# Mutating a nanobody against human PTPN20

The starting design is a 128-residue nanobody with no well-defined seat on its target, the human tyrosine phosphatase PTPN20. All structures and binding effects here are computed, and only experiments could confirm them.

Target sequence: IMQEFMALELKNLPGEFNSGNQPSNREKNRYRDILPYDSTRVPLGKSKDYINASYIRIVNCGEEYFYIATQGPLLSTIDDFWQMVLENNSNVIAMITREIEGGIIKCYHYWPISLKKPLELKHFRVFLENYQILQYFIIRMFQVVEKSTGTSHSVKQLQFTKWPDHGTPASADSFIKYIRYARKSHLTGPMVVHCSAGIGRTGVFLCVDVVFCAIVKNCSFNIMDIVAQMREQRSGMVQTKEQYHFCYDIVLEV

Starting nanobody: QVQLQESGGGLVQPGGSLRLSCAASGFTFSDYAMSWVRQAPGEGREWVSVISSSGGYTYYADSVKGRFTIARDNVKNTLYLLMDSLKSDDTAVYYCAKYGSHLEYGDYSPLEGYFDYWGQGTQVTVSS

Backbone model:
């Protein structure tokens, strides 16, 4: 396992980060050195504006699994985040972080706070229709209304709340239930998955989701190959050796 | 040169109210999110609240939610914290903090890693 991770770390991957490095876009990145590749970044609107987000397509057993891996939204990028979700017709957002961990803002509160007051955005209004707090994750149902047309879009957000401040969860069971629920909730578009930087916990989620889908179809899988595919499309996916090991730990639990 | 100057602290009884202000200069205030952070005696710094650059979005630590209100005036370049229903646990030095335009790379950053400038702080003491 550890030699596989070291091999992934040593691999030289070609790619450019010109859009994320533009002076006008630097304030749109949570971490200055964690940027999407130009070739796989998610464009916003017809002008192809910048957001720190990457399309990820993982192929296993002839099946393609489609995701958007992105950073936790900044206060200044909340509008961009919702625009991305709607333009890609995504109905599931998997959030693998608390807003604040260890006194550090990991992700801003990009959704409406209460059932009573919608989030007002430039082109749409986001309503929190209901929520359910479970032991390990929170389910929030949103209706997003496009102001110009009155068209309504349903989005389910699933926030995993029990990832420890350091390392990985001691028990895989809660995260397994979370991933299975997220896959079952998916209907349209790429699944939008984020943590703080959009590479560590996000990478674990994507890897394990593909493996679970392979198990259901009685197909083979290779964790190293899945992570290699992700890293070609967003730099540094599955950020630490502990997270890589956790992917194997989760699979052994199933 | 970025300057942040807090004021409005003082001694107050439990259940009382205070309004803190933070005067900002040396940068385009309306371009940046701002936070209040507090430090109780013998404790580490605790994030209290954040407000978006436009003022359209606010977020609060659970310990103060429902009692404190963060606000900003982008014309006067001033950040506010309205504190109601004060408790002895709210006793602390309150700092105004400015977010930077970029963040340090890493898996974990201390609270000061998100903020590039801090005020001198204003003391709030809640005691009977």
């Amino acid at each position: 396992i550890m030699q596989e991770f070291m091999a992934l770390e040593l691999k030289n991957l070609p790619g450019e980060f010109n859009s994320g490095n533009q002076p006008s876009n630097r304030e749109k990145n949570r971490y200055r050195d964690i940027l999407p590749y130009d070739s796989t970044r998610v464009p916003l609107g017809k002008s192809k504006d910048y957001i720190n987000a990457s399309y990820i397509r993982i192929v296993n057993c002839g099946e393609e699994y489609f995701y958007i891996a992105t950073q936790g939204p900044l206060l200044s990028t909340i509008d961009d985040f919702w625009q991305m979700v709607l333009e890609n017709n995504s109905n599931v957002i998997a959030m693998i972080t608390r807003e604040i961990e260890g006194g550090i803002i990991k992700c801003y509160h990009y959704w409406p706070i209460s059932l009573k007051k919608p989030l007002e955005l430039k082109h749409f209004r986001v309503f929190l229709e209901n929520y359910q707090i479970l032991q390990y994750f929170i389910i929030r149902m949103f209706q997003v209304v496009e102001k110009s047309t009155g068209t309504s879009h349903s989005v389910k957000q699933l926030q995993f709340t029990k990832w420890p401040d350091h390392g990985t969860p001691a028990s895989a069971d809660s995260f397994i239930k979370y991933i299975r629920y997220a896959r079952k909730s998916h209907l349209t578009g790429p699944m939008v998955v984020h943590c703080s930087a959009g590479i560590g916990r996000t990478g674990v989620f994507l890897c394990v989701d593909v493996v679970f889908c392979a198990i259901v179809k009685n197909c083979s899988f290779n964790i190293m190959d899945i992570v290699a595919q992700m890293r070609e499309q967003r730099s540094g996916m599955v950020q630490t050796k502990e997270q890589y090991h956790f992917c194997y730990d989760i699979v052994l639990e199933v | 040169q970025v300057q942040l100057q807090e004021s409005g602290g003082g001694l107050v009884q439990p259940g009382g109210s205070l309004r803190l202000s933070c005067a900002a200069s040396g940068f385009t205030f309306s371009d940046y999110a701002m936070s209040w952070v507090r430090q109780a005696p013998g404790e580490g710094r605790e994030w209290v609240s954040v407000i978006s650059s436009s003022g359209g979005y606010t977020y609060y630590a659970d310990s103060v939610k429902g009692r404190f209100t963060i606000a900003r005036d982008n014309v006067k370049n001033t950040l506010y914290l309205l504190m109601d229903s004060l408790k002895s646990d709210d006793t602390a030095v309150y700092y105004c903090a400015k977010y930077g335009s970029h963040l340090e790379y890493g898996d974990y950053s201390p609270l000061e890693g998100y903020f590039d400038y801090w005020g001198q702080g204003t003391q709030v003491t809640v005691s009977s």

Numbering runs sequentially along each chain and does not follow an antibody scheme. Mutations are always in the binder, and each candidate is compared with its parent, the best design so far.

## D31R, G56D, Y99E, G106D and D107S

Together, D31R, G56D, Y99E, G106D and D107S are predicted to be neutral, leaving the candidate as poor as the start. They alter charge in all three CDRs, but the nanobody still cannot be placed reliably, so there are no contacts to interpret. The starting design remains the parent.

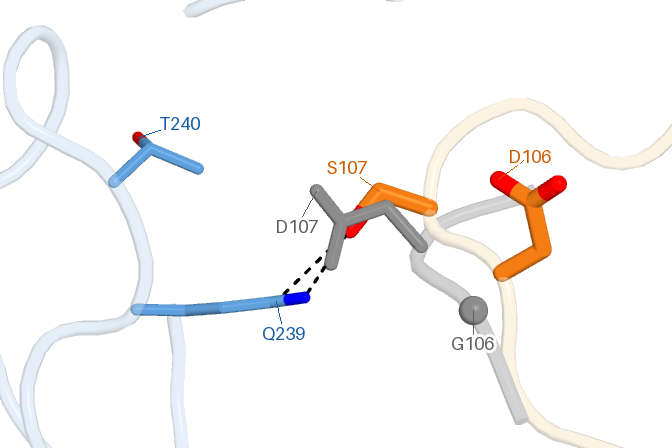
D107S and G106D are shown with target Q239 and T240, with old side chains gray, new ones orange and target residues blue. The close-ups each come from a single predicted structure, whose polar contacts are dashed; the text goes by what most predictions agree on, which may be fewer bonds.

## S53Y, S54E, G56S, Y57N and Y99E

With S53Y, S54E, G56S and Y57N in CDR2 and Y99E in CDR3, computed binding goes up sharply. A defined pose appears. Binder Y53 lies against target L75 and Y108 and hydrogen-bonds to the backbone of target L75 and S76, while binder E54 also rests on L75. Binder N57 and E99 only graze target H109 and I105, respectively, and binder S56 has no lasting partner.

Tyrosine offers a ring for this nonpolar patch and a hydroxyl for the nearby backbone, but the credit belongs to the set. This candidate becomes the parent.

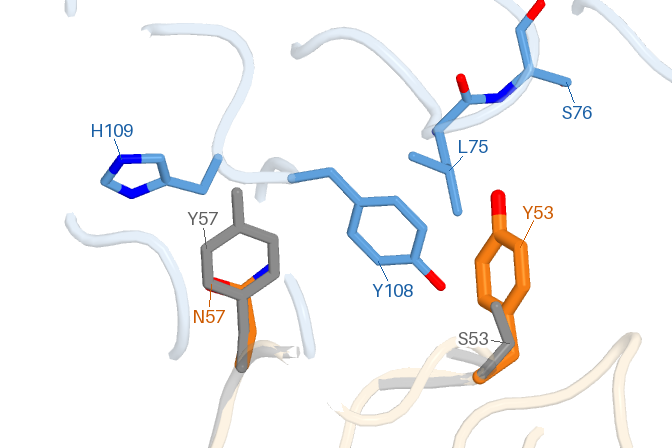
Y57N and S53Y appear with target L75, S76, Y108 and H109, the old binder superimposed on the new pose.

## E54L

E54L, in CDR2, is predicted to be strongly deleterious. The glutamate sits against target L75, which might seem a natural partner for leucine, yet the swap leaves no reliable pose. This particular parent may depend on a polar or charged residue here, though the contacts do not show why. E54 stays.

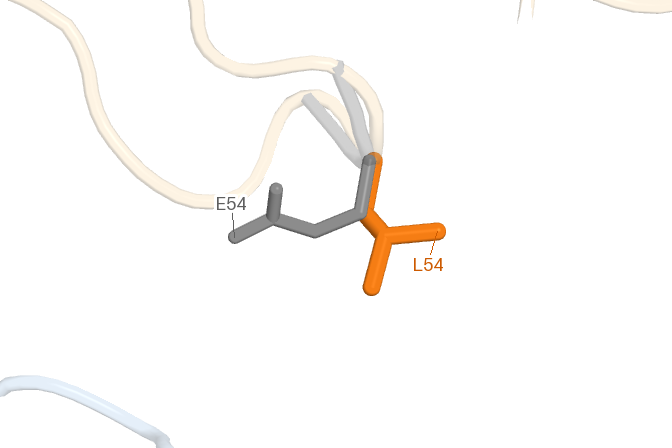
E54L is shown with the old binder overlaid on the new pose and no target residue near enough to draw.

## E54S, S56G and N57Y

Restoring three starting residues through E54S, S56G and N57Y puts the candidate far behind in the prediction. The pose becomes uncertain again, taking with it the contact of binder E54 with target L75 and the light touch of binder N57 on target H109. Only S53Y and Y99E now separate this sequence from the start, so that pair appears insufficient to seat it. The parent is kept.

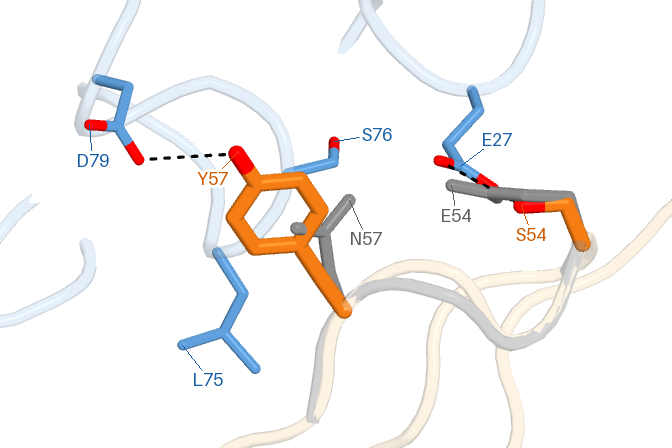
N57Y and E54S are drawn with target E27, L75, S76 and D79, the old binder laid over the new pose.

## T58K

Computed binding is essentially unchanged by T58K. Neither threonine nor lysine at this CDR2 position holds a contact with the target, which probably explains why the extra length and charge matter so little. The mutation is not retained.

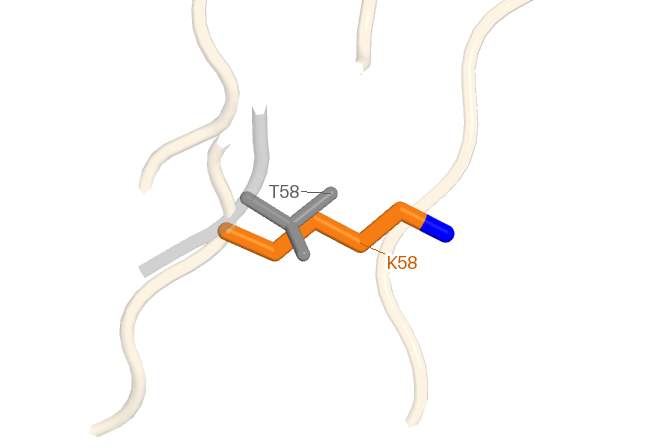
T58K is shown with no target residue close enough to draw.

## V50S, N57Y and D107E

The candidate carrying V50S and N57Y in CDR2 and D107E in CDR3 is expected to be a much stronger binder. Where asparagine only brushes target H109, binder Y57 packs against target Y108, H109 and I113. Binder Y59 also gains a hydrogen bond to target E99.

The other two sites lose contact. Binder V50 packs against target I100 and I105, whereas serine just reaches I100 and G103, and binder E107 gives up the aspartate's faint contact with target H166. The broad aromatic face at 57 is a plausible source of the gain, but it is not tested alone. All three mutations pass into the new parent.

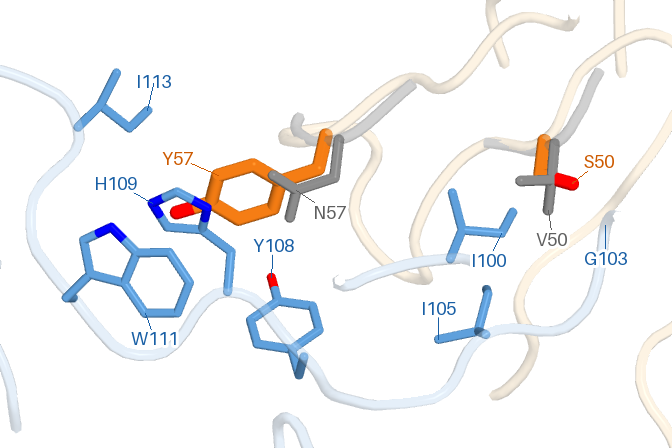
N57Y and V50S are shown among target I100, G103, I105, Y108, H109 and I113.

## Y53S and E54S

Y53S with E54S is predicted to be neutral. Binder Y53's packing on target L75 and binder E54's hydrogen bond to target Y108 give way to two serines that merely skim L75.

Their CDR2 neighbours seem to compensate. Binder S52 now meets target Y108, and binder Y57 reaches target L75 and hydrogen-bonds to the backbone of H109, although it leaves target I113 and some CDR3 packing is lost. The larger side chains at 53 and 54 thus look dispensable in this background. The parent stands.

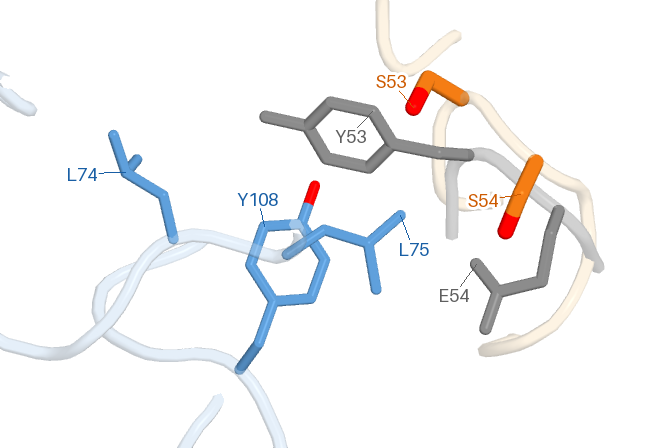
Y53S and E54S appear beside target L74, L75 and Y108.

## D31R and E54S

Pairing D31R with E54S comes out level in the prediction. Position 31, in CDR1, has no stable target contact with either charge. The hydrogen bond from binder E54 to target Y108 is again lost, as is one from binder Y105 to target Q239. Binder S52 moves against target Y108, while binder Y57 trades target Y108 and I113 for L75 and the H109 backbone. These exchanges apparently balance, and neither mutation is adopted here.

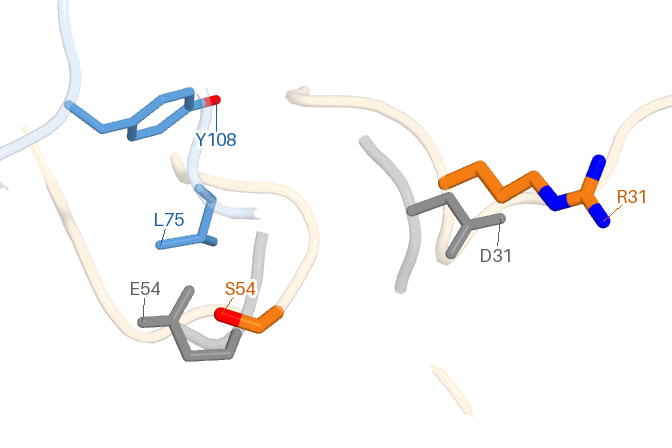
E54S and D31R are shown with target L75 and Y108.

## Y105T

Y105T, in CDR3, leaves predicted binding about where it is. The tyrosine nestles among target Y31, I34, A197, I199 and Q239 and hydrogen-bonds to Q239. Threonine keeps only the I34 packing and the hydrogen bond from its own backbone to target D33.

That backbone bond may matter more than the ring, or new packing of binder E54 on target L75 and binder E107 on target T240 may offset the loss, although E107 also nears the like-charged target E242. The parent keeps Y105.

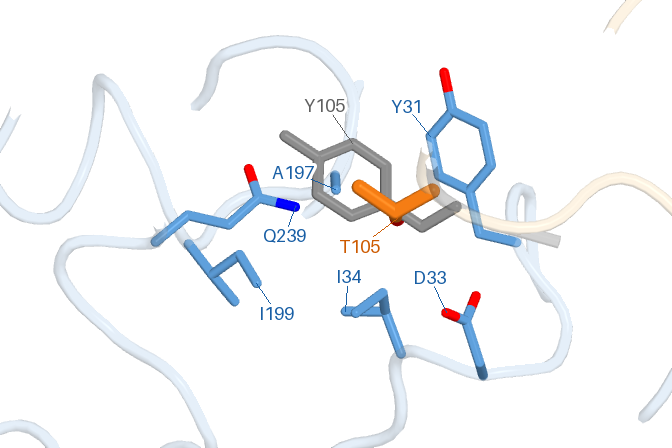
Y105T is drawn with target Y31, D33, I34, A197, I199 and Q239.

## D31R, Y53S, E54S and G106A

Combining D31R, Y53S, E54S and G106A gives a candidate predicted to bind slightly better. The serines again give up firm contact with target L75 and Y108, while binder S52 picks up Y108 and binder Y57 bonds to the target H109 backbone. Binder Y59 adds packing on target I105, and a few contacts elsewhere lapse.

Positions 31 and 106 make no lasting target contact before or after. Since the serine pair alone is neutral, R31 or A106 may help indirectly, perhaps with alanine stiffening CDR3, but the contacts do not settle this. All four mutations are carried forward.

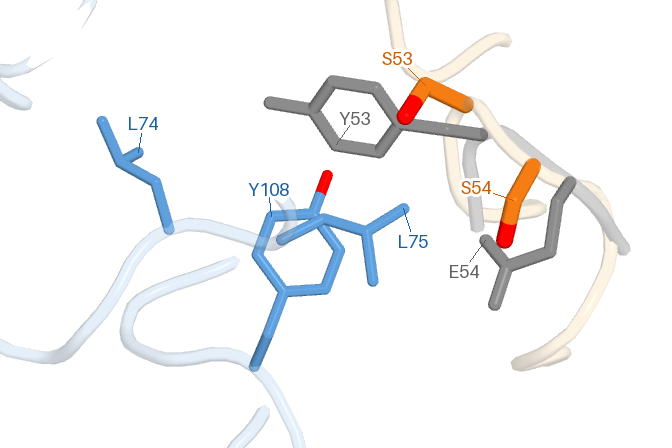
Y53S and E54S are seen next to target L74, L75 and Y108.

## R31D, S53Y and S56G

Computed binding goes down steeply with R31D, S53Y and S56G. Binder Y53 replaces serine's glancing contact with packing on target L75 and a hydrogen bond to the S76 backbone, while positions 31 and 56 stay out of contact. At target I105, packing from binder Y59 is lost and a hydrogen bond from binder Y114 is gained. These modest shifts do not explain so large a drop, and the candidate is set aside.

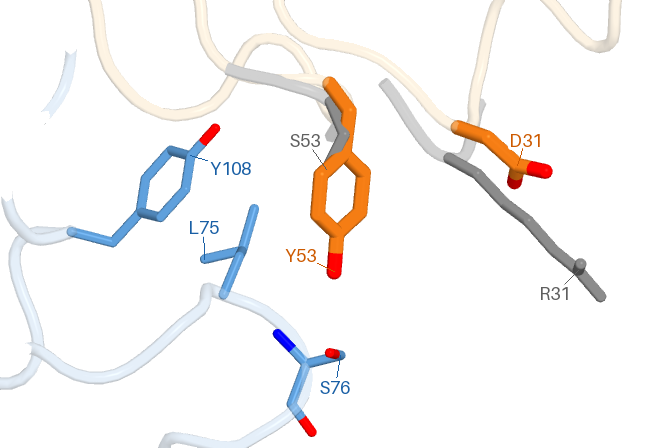
S53Y and R31D are shown with target L75, S76 and Y108.

## S56G

On its own, S56G is predicted to be neutral. Neither residue at this CDR2 position engages the target. The preceding loss therefore seems to involve R31D, S53Y or their interplay with the glycine. Serine stays in the parent.

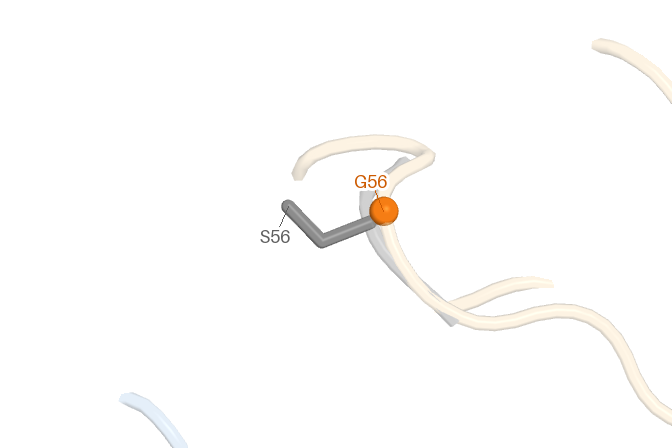
S56G appears with no target residue within drawing distance.

## S54L, Y57T and Y108H

With S54L and Y57T in CDR2 and Y108H in CDR3, the candidate is expected to bind about as well as its parent. Binder T57 loses the tyrosine's packing and hydrogen bond, only grazing target E99 and H109. However, binder L54 sits more firmly on target L75 than serine does, and binder S56 bonds to target Y108.

Binder H108 keeps the tyrosine's packing on target H166 and adds hydrogen bonds to it and to the backbone of target D165 and G167, as suits a compact polar ring. Such gains may cancel the loss at 57. The parent is unchanged.

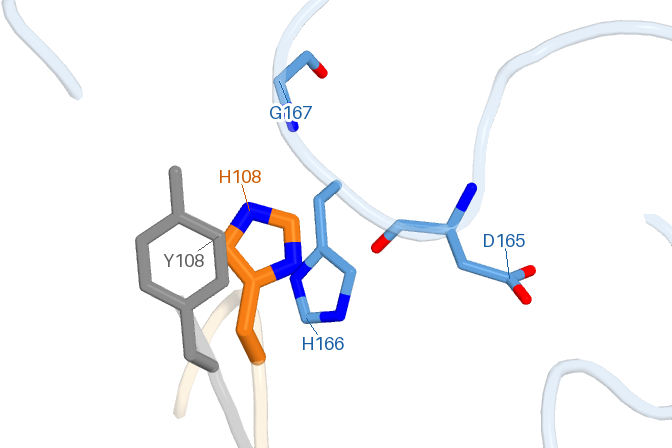
Binder Y108H is drawn with target D165, H166 and G167.

## S56G, A106D and E107S

The combination of S56G, A106D and E107S is predicted to bind far worse. Unlike alanine, binder D106 reaches into the target's phosphate-binding loop, contacting C195 and G200 and hydrogen-bonding to the backbone of S196 and G200. Binder S107 loses the glutamate's packing on target T240, and binder L103 and Y105 lose target Y31 and I199, respectively.

Burying a carboxylate and rearranging CDR3 may cost more than the new bonds return. S56G alone is neutral, which points toward the CDR3 pair without separating them. None of the three is kept.

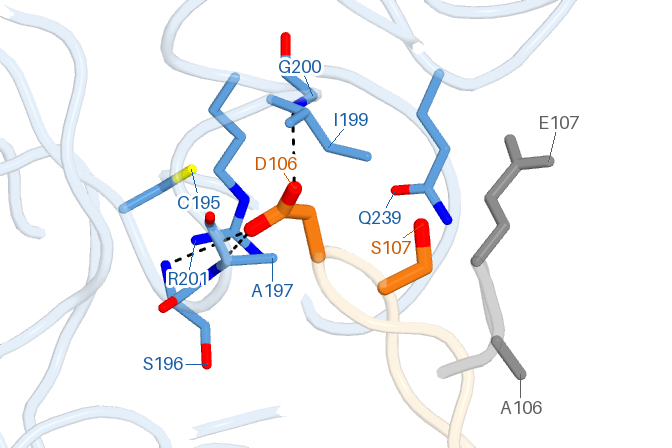
A106D and E107S are shown with target C195, S196, I199 and G200, the old binder superimposed on the new pose.

## The final design

The best design is the candidate made with D31R, Y53S, E54S and G106A. It differs from the start by D31R, V50S, G56S, Y99E, G106A and D107E, has a confidently modelled interface, and is predicted to bind far better.

Final sequence: QVQLQESGGGLVQPGGSLRLSCAASGFTFSRYAMSWVRQAPGEGREWVSSISSSGSYTYYADSVKGRFTIARDNVKNTLYLLMDSLKSDDTAVYYCAKEGSHLEYAEYSPLEGYFDYWGQGTQVTVSS

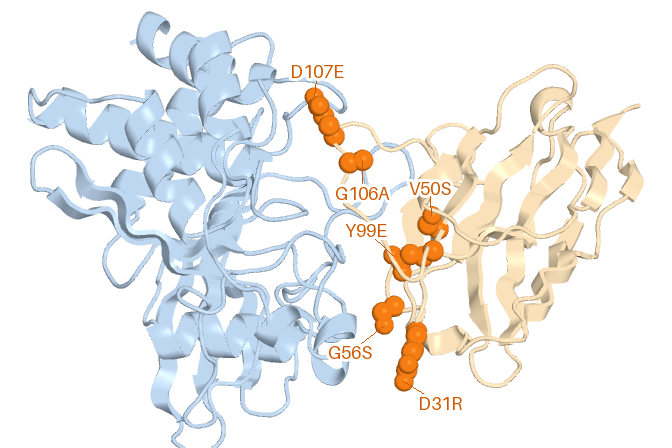
The final complex has the target in pale blue and the binder in pale orange, with side chains that differ from the start as orange spheres.

## What PTPN20 wants from a binder

The predictions favor aromatic packing, supported by hydrogen bonds, across the target's loops. In CDR2, binder Y57 covers target L75, Y108 and H109, helped by the small S52, while binder Y59 engages target E99, I100 and I105. Binder W47 in the framework and L111 and Y114 in CDR3 supply nonpolar surface for target I100, G103 and I104.

Binder residues 102 to 105 run along target Y31 to I34, with hydrogen bonds from their backbone and a salt bridge from binder E104 to target R32. Binder E107 meets target T240, and a ring at binder 108, tyrosine or histidine, meets target H166. Many of these roles rest on modelled contacts alone, and even the well-packed binder Y105 can be threonine at little predicted cost.

In the final background, the predictions favor serines at binder 53 and 54 together with R31 and A106. They disfavor D31 with Y53, and D106 with S107, each seen there alongside G56. Leucine at 54 is predicted to be very harmful in one parent yet tolerated in another combination, so each substitution needs judging in the design that will carry it.